# Nanobody edits against a helical face of ribosomal protein bS20

The surface covered by this nanobody was a helical face of bS20, a protein of the bacterial small ribosomal subunit. It offered a strip of leucine, isoleucine and methionine side chains, bordered by acidic residues and lysines.

Target sequence: MANIKSQKKRNKQNEANRLRNRVVRGSTRTAVAKARTAVVEKQENSEELVLKAIIALDKAAQKGIIHKNNAARKKSHLMKKLAASKQG

Starting nanobody (VHH): EVQLVESGGGLVQPGGSLRLSCAASGFTFDKYAIIGWVRRAPGKGEELVARLSILLRRTYYADSVKGRFTISADISKNTAYLQMNSLRVEDTAVYYCARKGYGYDPDDMETIWGQGTLVTVSS

The two are predicted to dock like this:
Amino acid sequence: MANIKSQKKRNKQNEANRLRNRVVRGSTRTAVAKARTAVVEKQENSEELVLKAIIALDKAAQKGIIHKNNAARKKSHLMKKLAASKQG
Amino acid sequence: EVQLVESGGGLVQPGGSLRLSCAASGFTFDKYAIIGWVRRAPGKGEELVARLSILLRRTYYADSVKGRFTISADISKNTAYLQMNSLRVEDTAVYYCARKGYGYDPDDMETIWGQGTLVTVSS
Repeated sequence: MANIKSQKKRNKQNEANRLRNRVVRGSTRTAVAKARTAVVEKQENSEELVLKAIIALDKAAQKGIIHKNNAARKKSHLMKKLAASKQG
Repeated sequence: EVQLVESGGGLVQPGGSLRLSCAASGFTFDKYAIIGWVRRAPGKGEELVARLSILLRRTYYADSVKGRFTISADISKNTAYLQMNSLRVEDTAVYYCARKGYGYDPDDMETIWGQGTLVTVSS
């Protein structure tokens, strides 16, 4: 069994990681939502917002905060939506 | 040192072609980069000629050059290009390459400019 000091340090690290991961998931969800709205409303900055959302998804996946398959699916959906809106 | 170096400018007759290059030094073009070509002609100010989002594979061209100019990038060579065909006297300008990219913070966008290359279209 791990000693009490080692387990206490691990618990403090896990708590800090949980808080950090919650912030990253929240900001990532916000970036994706802003990008989706911008594309649906055909805002002039939709391309920039989609790019910002893709960067947030990639960074969260690199940190293991979201699964890479979820990131890829959301990126693909955003890019398809953007392409359809700019043609129409 | 972080810089962009343009090349390929010169004197060309109307109807001719030039290919401008923009080589990055001290950094790499990554897939998130947005690359632009801006020109400045005497008395006309700055005009965004072309823009490329590498990741999104989307381009913009000014109406004045649409159908004649093509922007591209080769990430493996760390270089962007502007192919200029069917050149006209009014295309005479100094052409600047620019790269807009996201630093460590995605809200802190950074633009790097080249020093420019002169294109003169004249008989």

All structures and changes in binding described here were computed rather than measured. Numbering is sequential along each chain, with no antibody scheme. Each step edited the parent, meaning the best design so far.

## Step 1: Y32D

Binder Tyr32, in CDR1, lay against target Ile55 and Asp58 and hydrogen-bonded to the latter. Changing it to aspartate decreased predicted affinity. The variant could not be placed reliably, but losing the ring and putting an acid beside target Asp58 were both plausible costs.

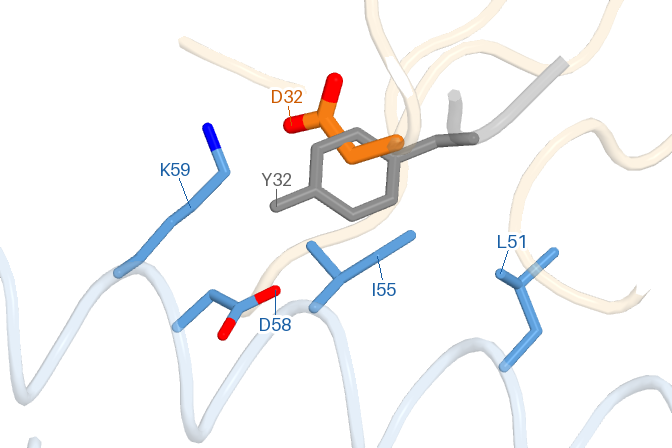
Y32D near target Leu51, Ile55, Asp58 and Lys59, with the old side chain gray, the new one orange and target residues blue. Each close-up shows one of several predicted models, with close polar atoms joined by dashes; a bond that most other predictions lack is treated as absent in the text.

## Step 2: Y102Q

Binder Tyr102, in CDR3, rested on target Leu51, Lys52 and Ile55. Per the model, Y102Q probably boosted affinity, and it was carried forward. Glutamine only grazed target Ile55 and Lys59, while binder Leu56 picked up target Leu51 and binder Met109 reached target Lys52. The benefit may have come from that repacking elsewhere.

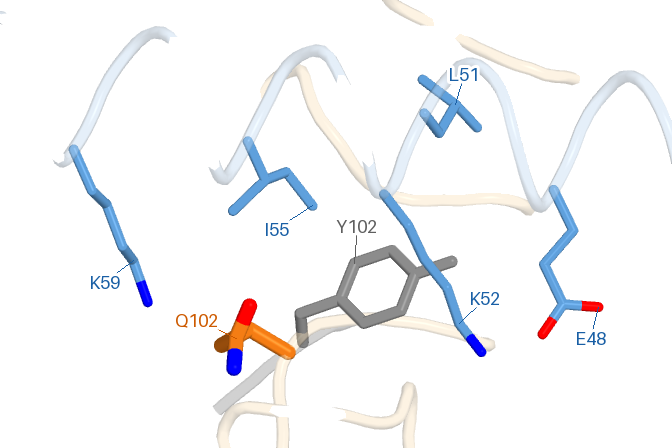
Y102Q with target Leu51, Lys52, Ile55 and Lys59.

## Step 3: S53F

Binder Ser53, in CDR2, hardly reached target Glu47 and Leu51. For the S53F variant, predicted affinity improved greatly, making it the parent. The ring settled against target Glu47 and Glu48, although binder Leu56 let go of target Leu51 and Leu82. Glutamate has a nonpolar stem beneath its charge, and phenylalanine probably covered surface that serine was too small to reach.

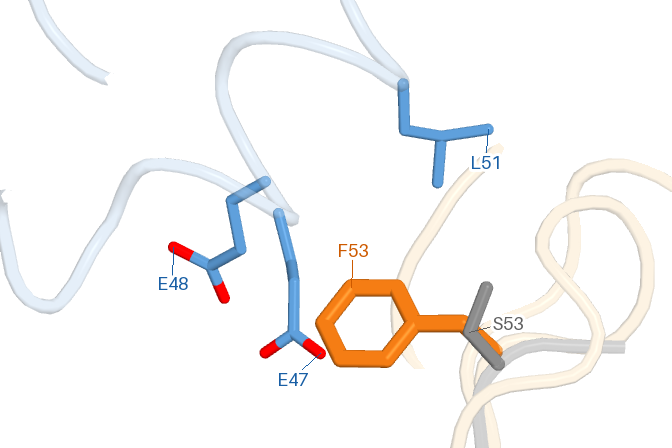
S53F with target Glu47, Glu48 and Leu51.

## Step 4: Y32H/F53Y/K100I

Binder Tyr32 held target Ile55 and Asp58, binder Phe53 covered target Glu47 and Glu48, and binder Lys100 formed a salt bridge with that same Glu48. This variant gave a large predicted affinity loss. No dependable binding geometry emerged, and the cost could not be divided among the edits.

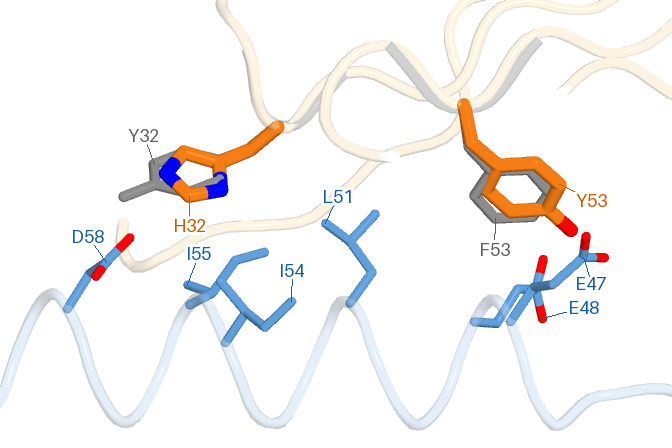
Y32H and F53Y laid onto the parent's pose, near target Glu47, Glu48, Ile55 and Asp58.

## Step 5: F53N

This edit replaced only the binder ring lying over target Glu47 and Glu48. Following F53N, the modelled complex showed severely impaired binding. Asparagine merely brushed target Glu47 and Leu51, as serine had, and a new contact between binder Leu56 and target Val50 did not compensate. Both small polar residues apparently left this patch underfilled.

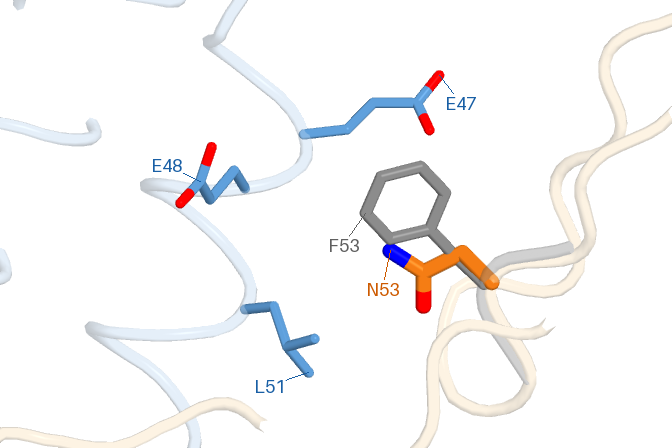
F53N with target Glu47, Glu48 and Leu51.

## Step 6: Y32N/F53P/L55F

Binder Leu55 touched target Ile54 and Met79, and was replaced along with the rings over target Ile55/Asp58 and Glu47/Glu48. Together, the changes sharply decreased predicted affinity. The binding mode was uncertain. Losing both rings, or constraining CDR2 with proline, could have contributed.

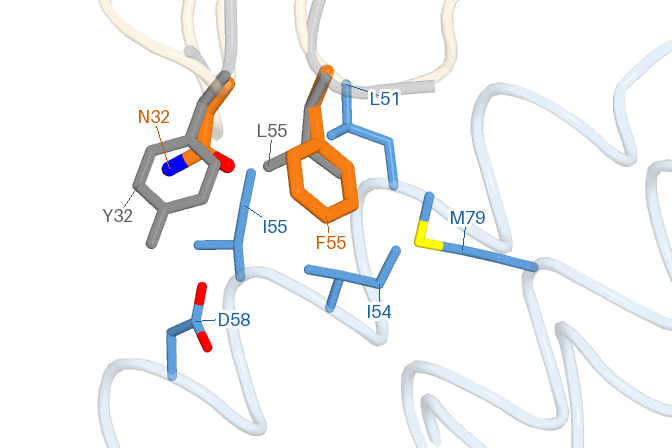
Y32N and L55F laid onto the parent's pose, near target Ile54, Ile55, Asp58 and Met79.

## Step 7: F53H/R58W/G103Q

Binder Arg58 paired with target Glu47 and leaned on target Leu82 and Lys86. Binder Phe53 covered the target's glutamate pair, while binder Gly103 had no lasting contact. Per the model, the combination probably lowered affinity a great deal. Without a trustworthy structure, the removed charge and more polar ring at binder position 53 were only suspects.

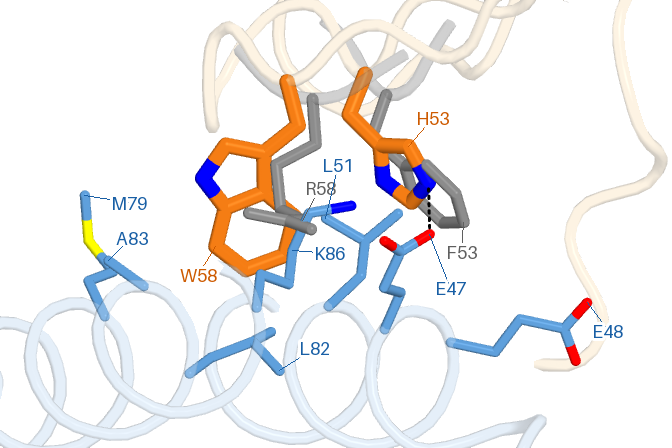
R58W and F53H with target Glu47, Glu48, Leu82 and Lys86.

## Step 8: L56F

In this parent, binder Leu56 of CDR2 touched target Glu47. For the L56F variant, predicted affinity held about steady, so leucine stayed. The ring spread over target Glu47, Val50, Leu51, Ile54, Met79 and Leu82, and binder Tyr32 gained target Leu51, but binder Arg58 lost target Leu82. The broader packing may partly have displaced a neighbour's contribution.

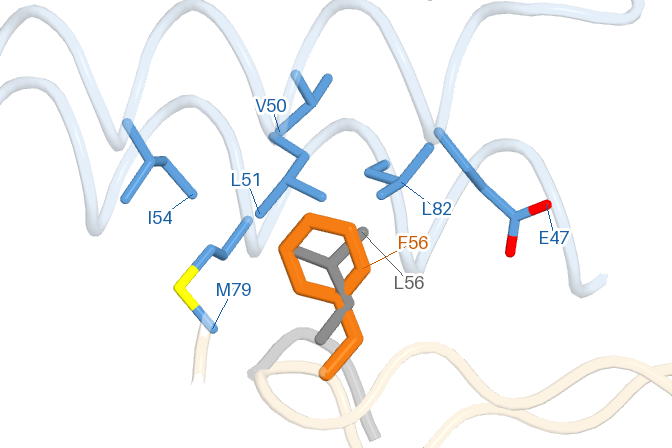
L56F with target Glu47, Val50, Leu51, Ile54, Met79 and Leu82.

## Step 9: I34Y

Binder Ile34, in CDR1, sat against target Leu51. I34Y produced a large predicted affinity loss. The model found no convincing placement, possibly because a long, polar-tipped ring did not fit a compact aliphatic contact.

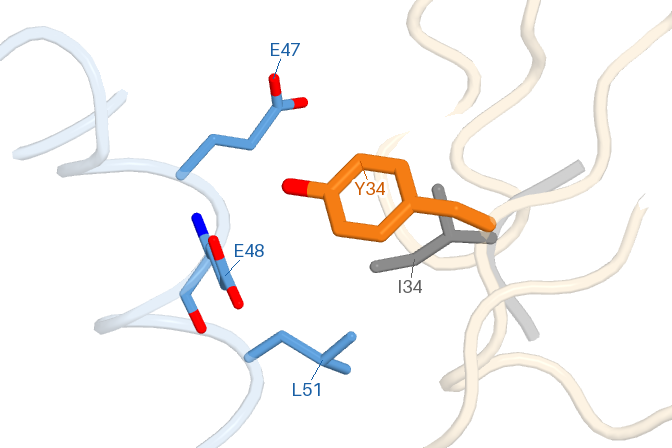
I34Y with target Glu47, Glu48 and Leu51.

## Step 10: R51E

Binder Arg51 had paired with target Glu47 in the starting design but had no persistent contact in this parent. Following R51E, the modelled complex showed much weaker binding. The new carboxylate lay near target Glu48, and repulsion probably outweighed the contact binder Leu56 regained with target Leu82.

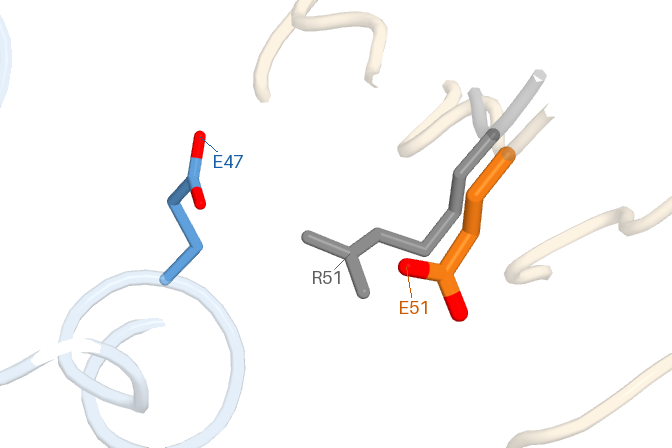
R51E with target Glu47.

## Step 11: Y32F

Binder Tyr32 still lay on target Ile55 and hydrogen-bonded to target Asp58. Removing just its hydroxyl greatly decreased predicted affinity. The complex was poorly defined, but since the ring remained, the lost hydrogen bond was the likeliest cause.

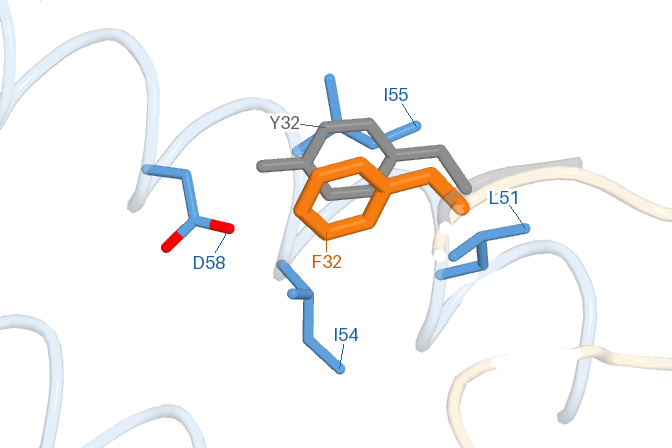
Y32F laid onto the parent's pose, near target Leu51, Ile54, Ile55 and Asp58.

## Step 12: A33S/Q102Y/Y104D

Binder Ala33 and Gln102 had no stable contacts, while binder Tyr104 made a backbone hydrogen bond with target Lys59. Per the model, these edits probably boosted affinity, and all three entered the parent.

Binder Asp104 formed a salt bridge with target Lys59. The restored Tyr102 covered target Leu51, Lys52 and Ile55 and now hydrogen-bonded to target Glu48. Binder Ser33 stayed unengaged, and binder Pro106 replaced Met109 against target Lys52. Tyrosine had ranked below glutamine in step 2, so either its value depended on its surroundings or the other edits outweighed it.

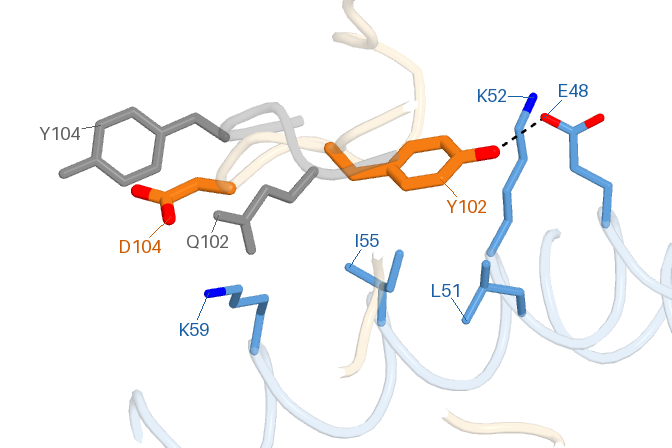
Q102Y and Y104D with target Glu48, Leu51, Lys52, Ile55 and Lys59.

## Step 13: Y32I/Y102T/P106I

Binder Pro106 nestled against target Lys52, Ile55 and Ala56, and both edited tyrosines also touched that isoleucine. The variant gave a steep predicted affinity loss. Its contacts could not be assigned, though disturbing so much packing around target Ile55 was a reasonable explanation.

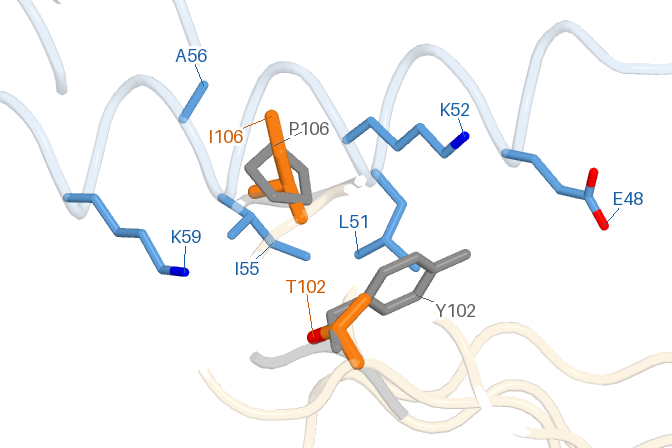
P106I and Y102T with target Glu48, Leu51, Lys52, Ile55 and Ala56.

## Step 14: Y32F

In the updated parent, binder Tyr32 retained its contacts with target Ile55 and Asp58. Following Y32F, computed binding was again badly impaired, with no reliable geometry. The revised CDR3 apparently could not make up for the hydroxyl.

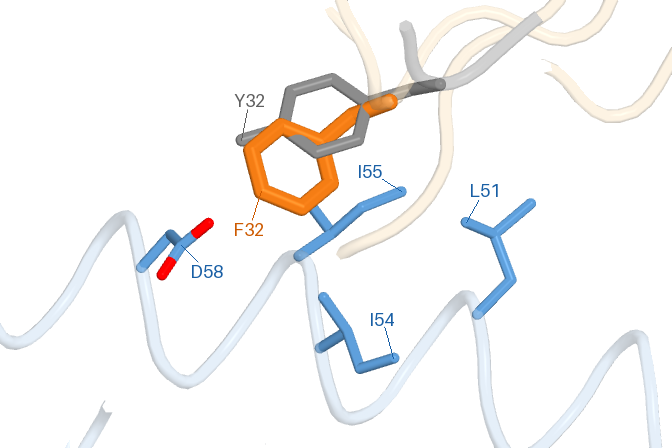
Y32F with target Leu51, Ile54, Ile55 and Asp58.

## Step 15: Y32R/F53Y/G103I

Binder Phe53 now covered target Leu51 as well as the glutamate pair, binder Tyr32 held target Ile55 and Asp58, and binder Gly103 skimmed target Ile55 and Lys59. Changing all three strongly decreased predicted affinity. No clear binding mode resulted. Losing Tyr32 could have sufficed, so the effect of F53Y remained unknown.

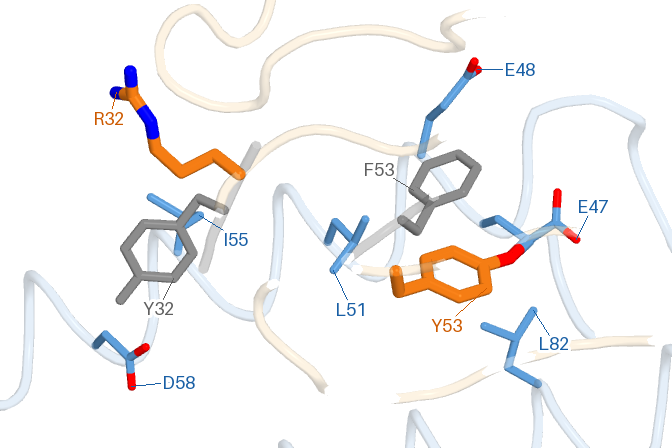
F53Y and Y32R with target Glu47, Glu48, Leu51, Ile55 and Asp58.

## Step 16: K31P/S33D/K100E

Binder Lys31 only grazed target Asp58, binder Ser33 had no regular partner, and binder Lys100 paired with target Glu48. Per the model, this set probably lowered affinity by a wide margin.

None of the new residues engaged the target steadily. Binder Tyr32 lost its packing on target Asp58, and binder Tyr102 lost target Glu48 and Ile55. Gains elsewhere, including a salt bridge from binder Arg51 to target Glu48, did not compensate. Removing lysines and adding acids probably suited the target's acidic residues poorly.

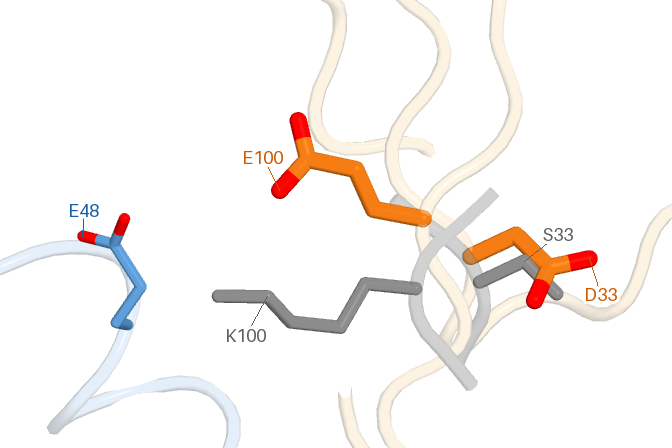
K100E and S33D with target Glu48.

## Step 17: G103Q

Binder Gly103 lay just within reach of target Ile55 and Lys59. For G103Q, predicted affinity held roughly steady, and the parent was kept. Glutamine found no lasting partner. Binder Tyr102 lost its hydrogen bond to target Glu48 and binder Asp104 its salt bridge to target Lys59, while binder Met109 regained target Lys52. The contacts did not readily explain the tie.

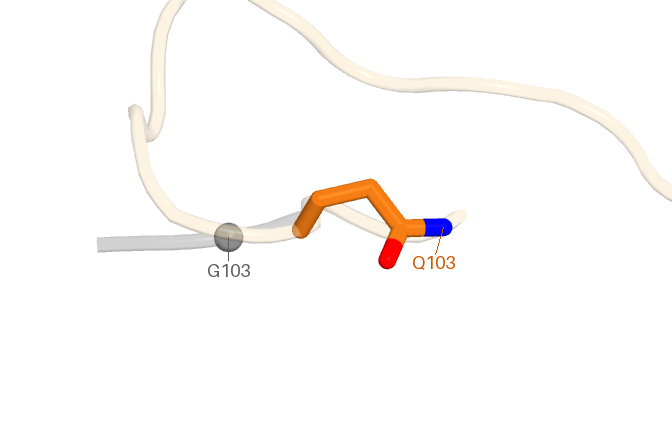
Close-up of G103Q in the binder.

## The resulting design

The best design came from step 12 and ranked far above the start in predicted binding. Its net edits were A33S/S53F/Y104D.

Final sequence: EVQLVESGGGLVQPGGSLRLSCAASGFTFDKYSIIGWVRRAPGKGEELVARLFILLRRTYYADSVKGRFTISADISKNTAYLQMNSLRVEDTAVYYCARKGYGDDPDDMETIWGQGTLVTVSS

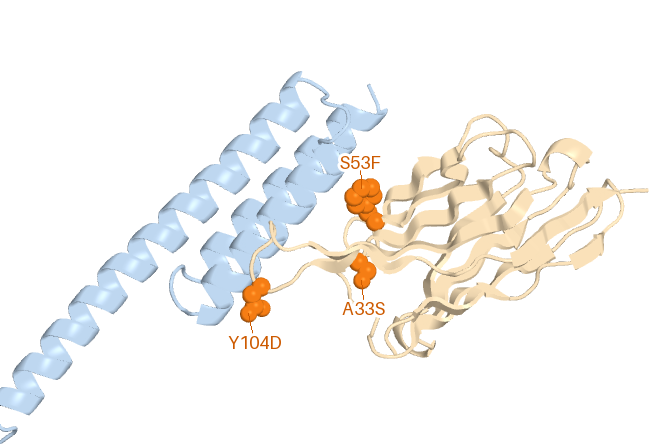
The whole final complex, with the target pale blue, the binder pale orange and side chains that differ from the start as orange spheres.

## What this target wanted from a binder

The predictions most clearly favored tyrosine at binder position 32, with its ring on target Ile55 and a hydrogen bond to target Asp58, and phenylalanine at position 53, over target Glu47, Glu48 and Leu51. Binder Ile34, Leu55, Leu56, Tyr102 and Pro106 covered the hydrophobic strip. Position 56 tolerated a ring without benefit, and position 102 did not always need one.

Around that strip, the favored design matched charges: binder Arg58 and Lys100 met target Glu47 and Glu48, while binder Asp104 and Asp107 met target Lys59 and Lys52. None of those binder residues was edited alone.

The predictions argued against removing the hydroxyl of binder Tyr32, using small polar residues at position 53, enlarging position 34 to tyrosine, and placing acids near the target's glutamate pair.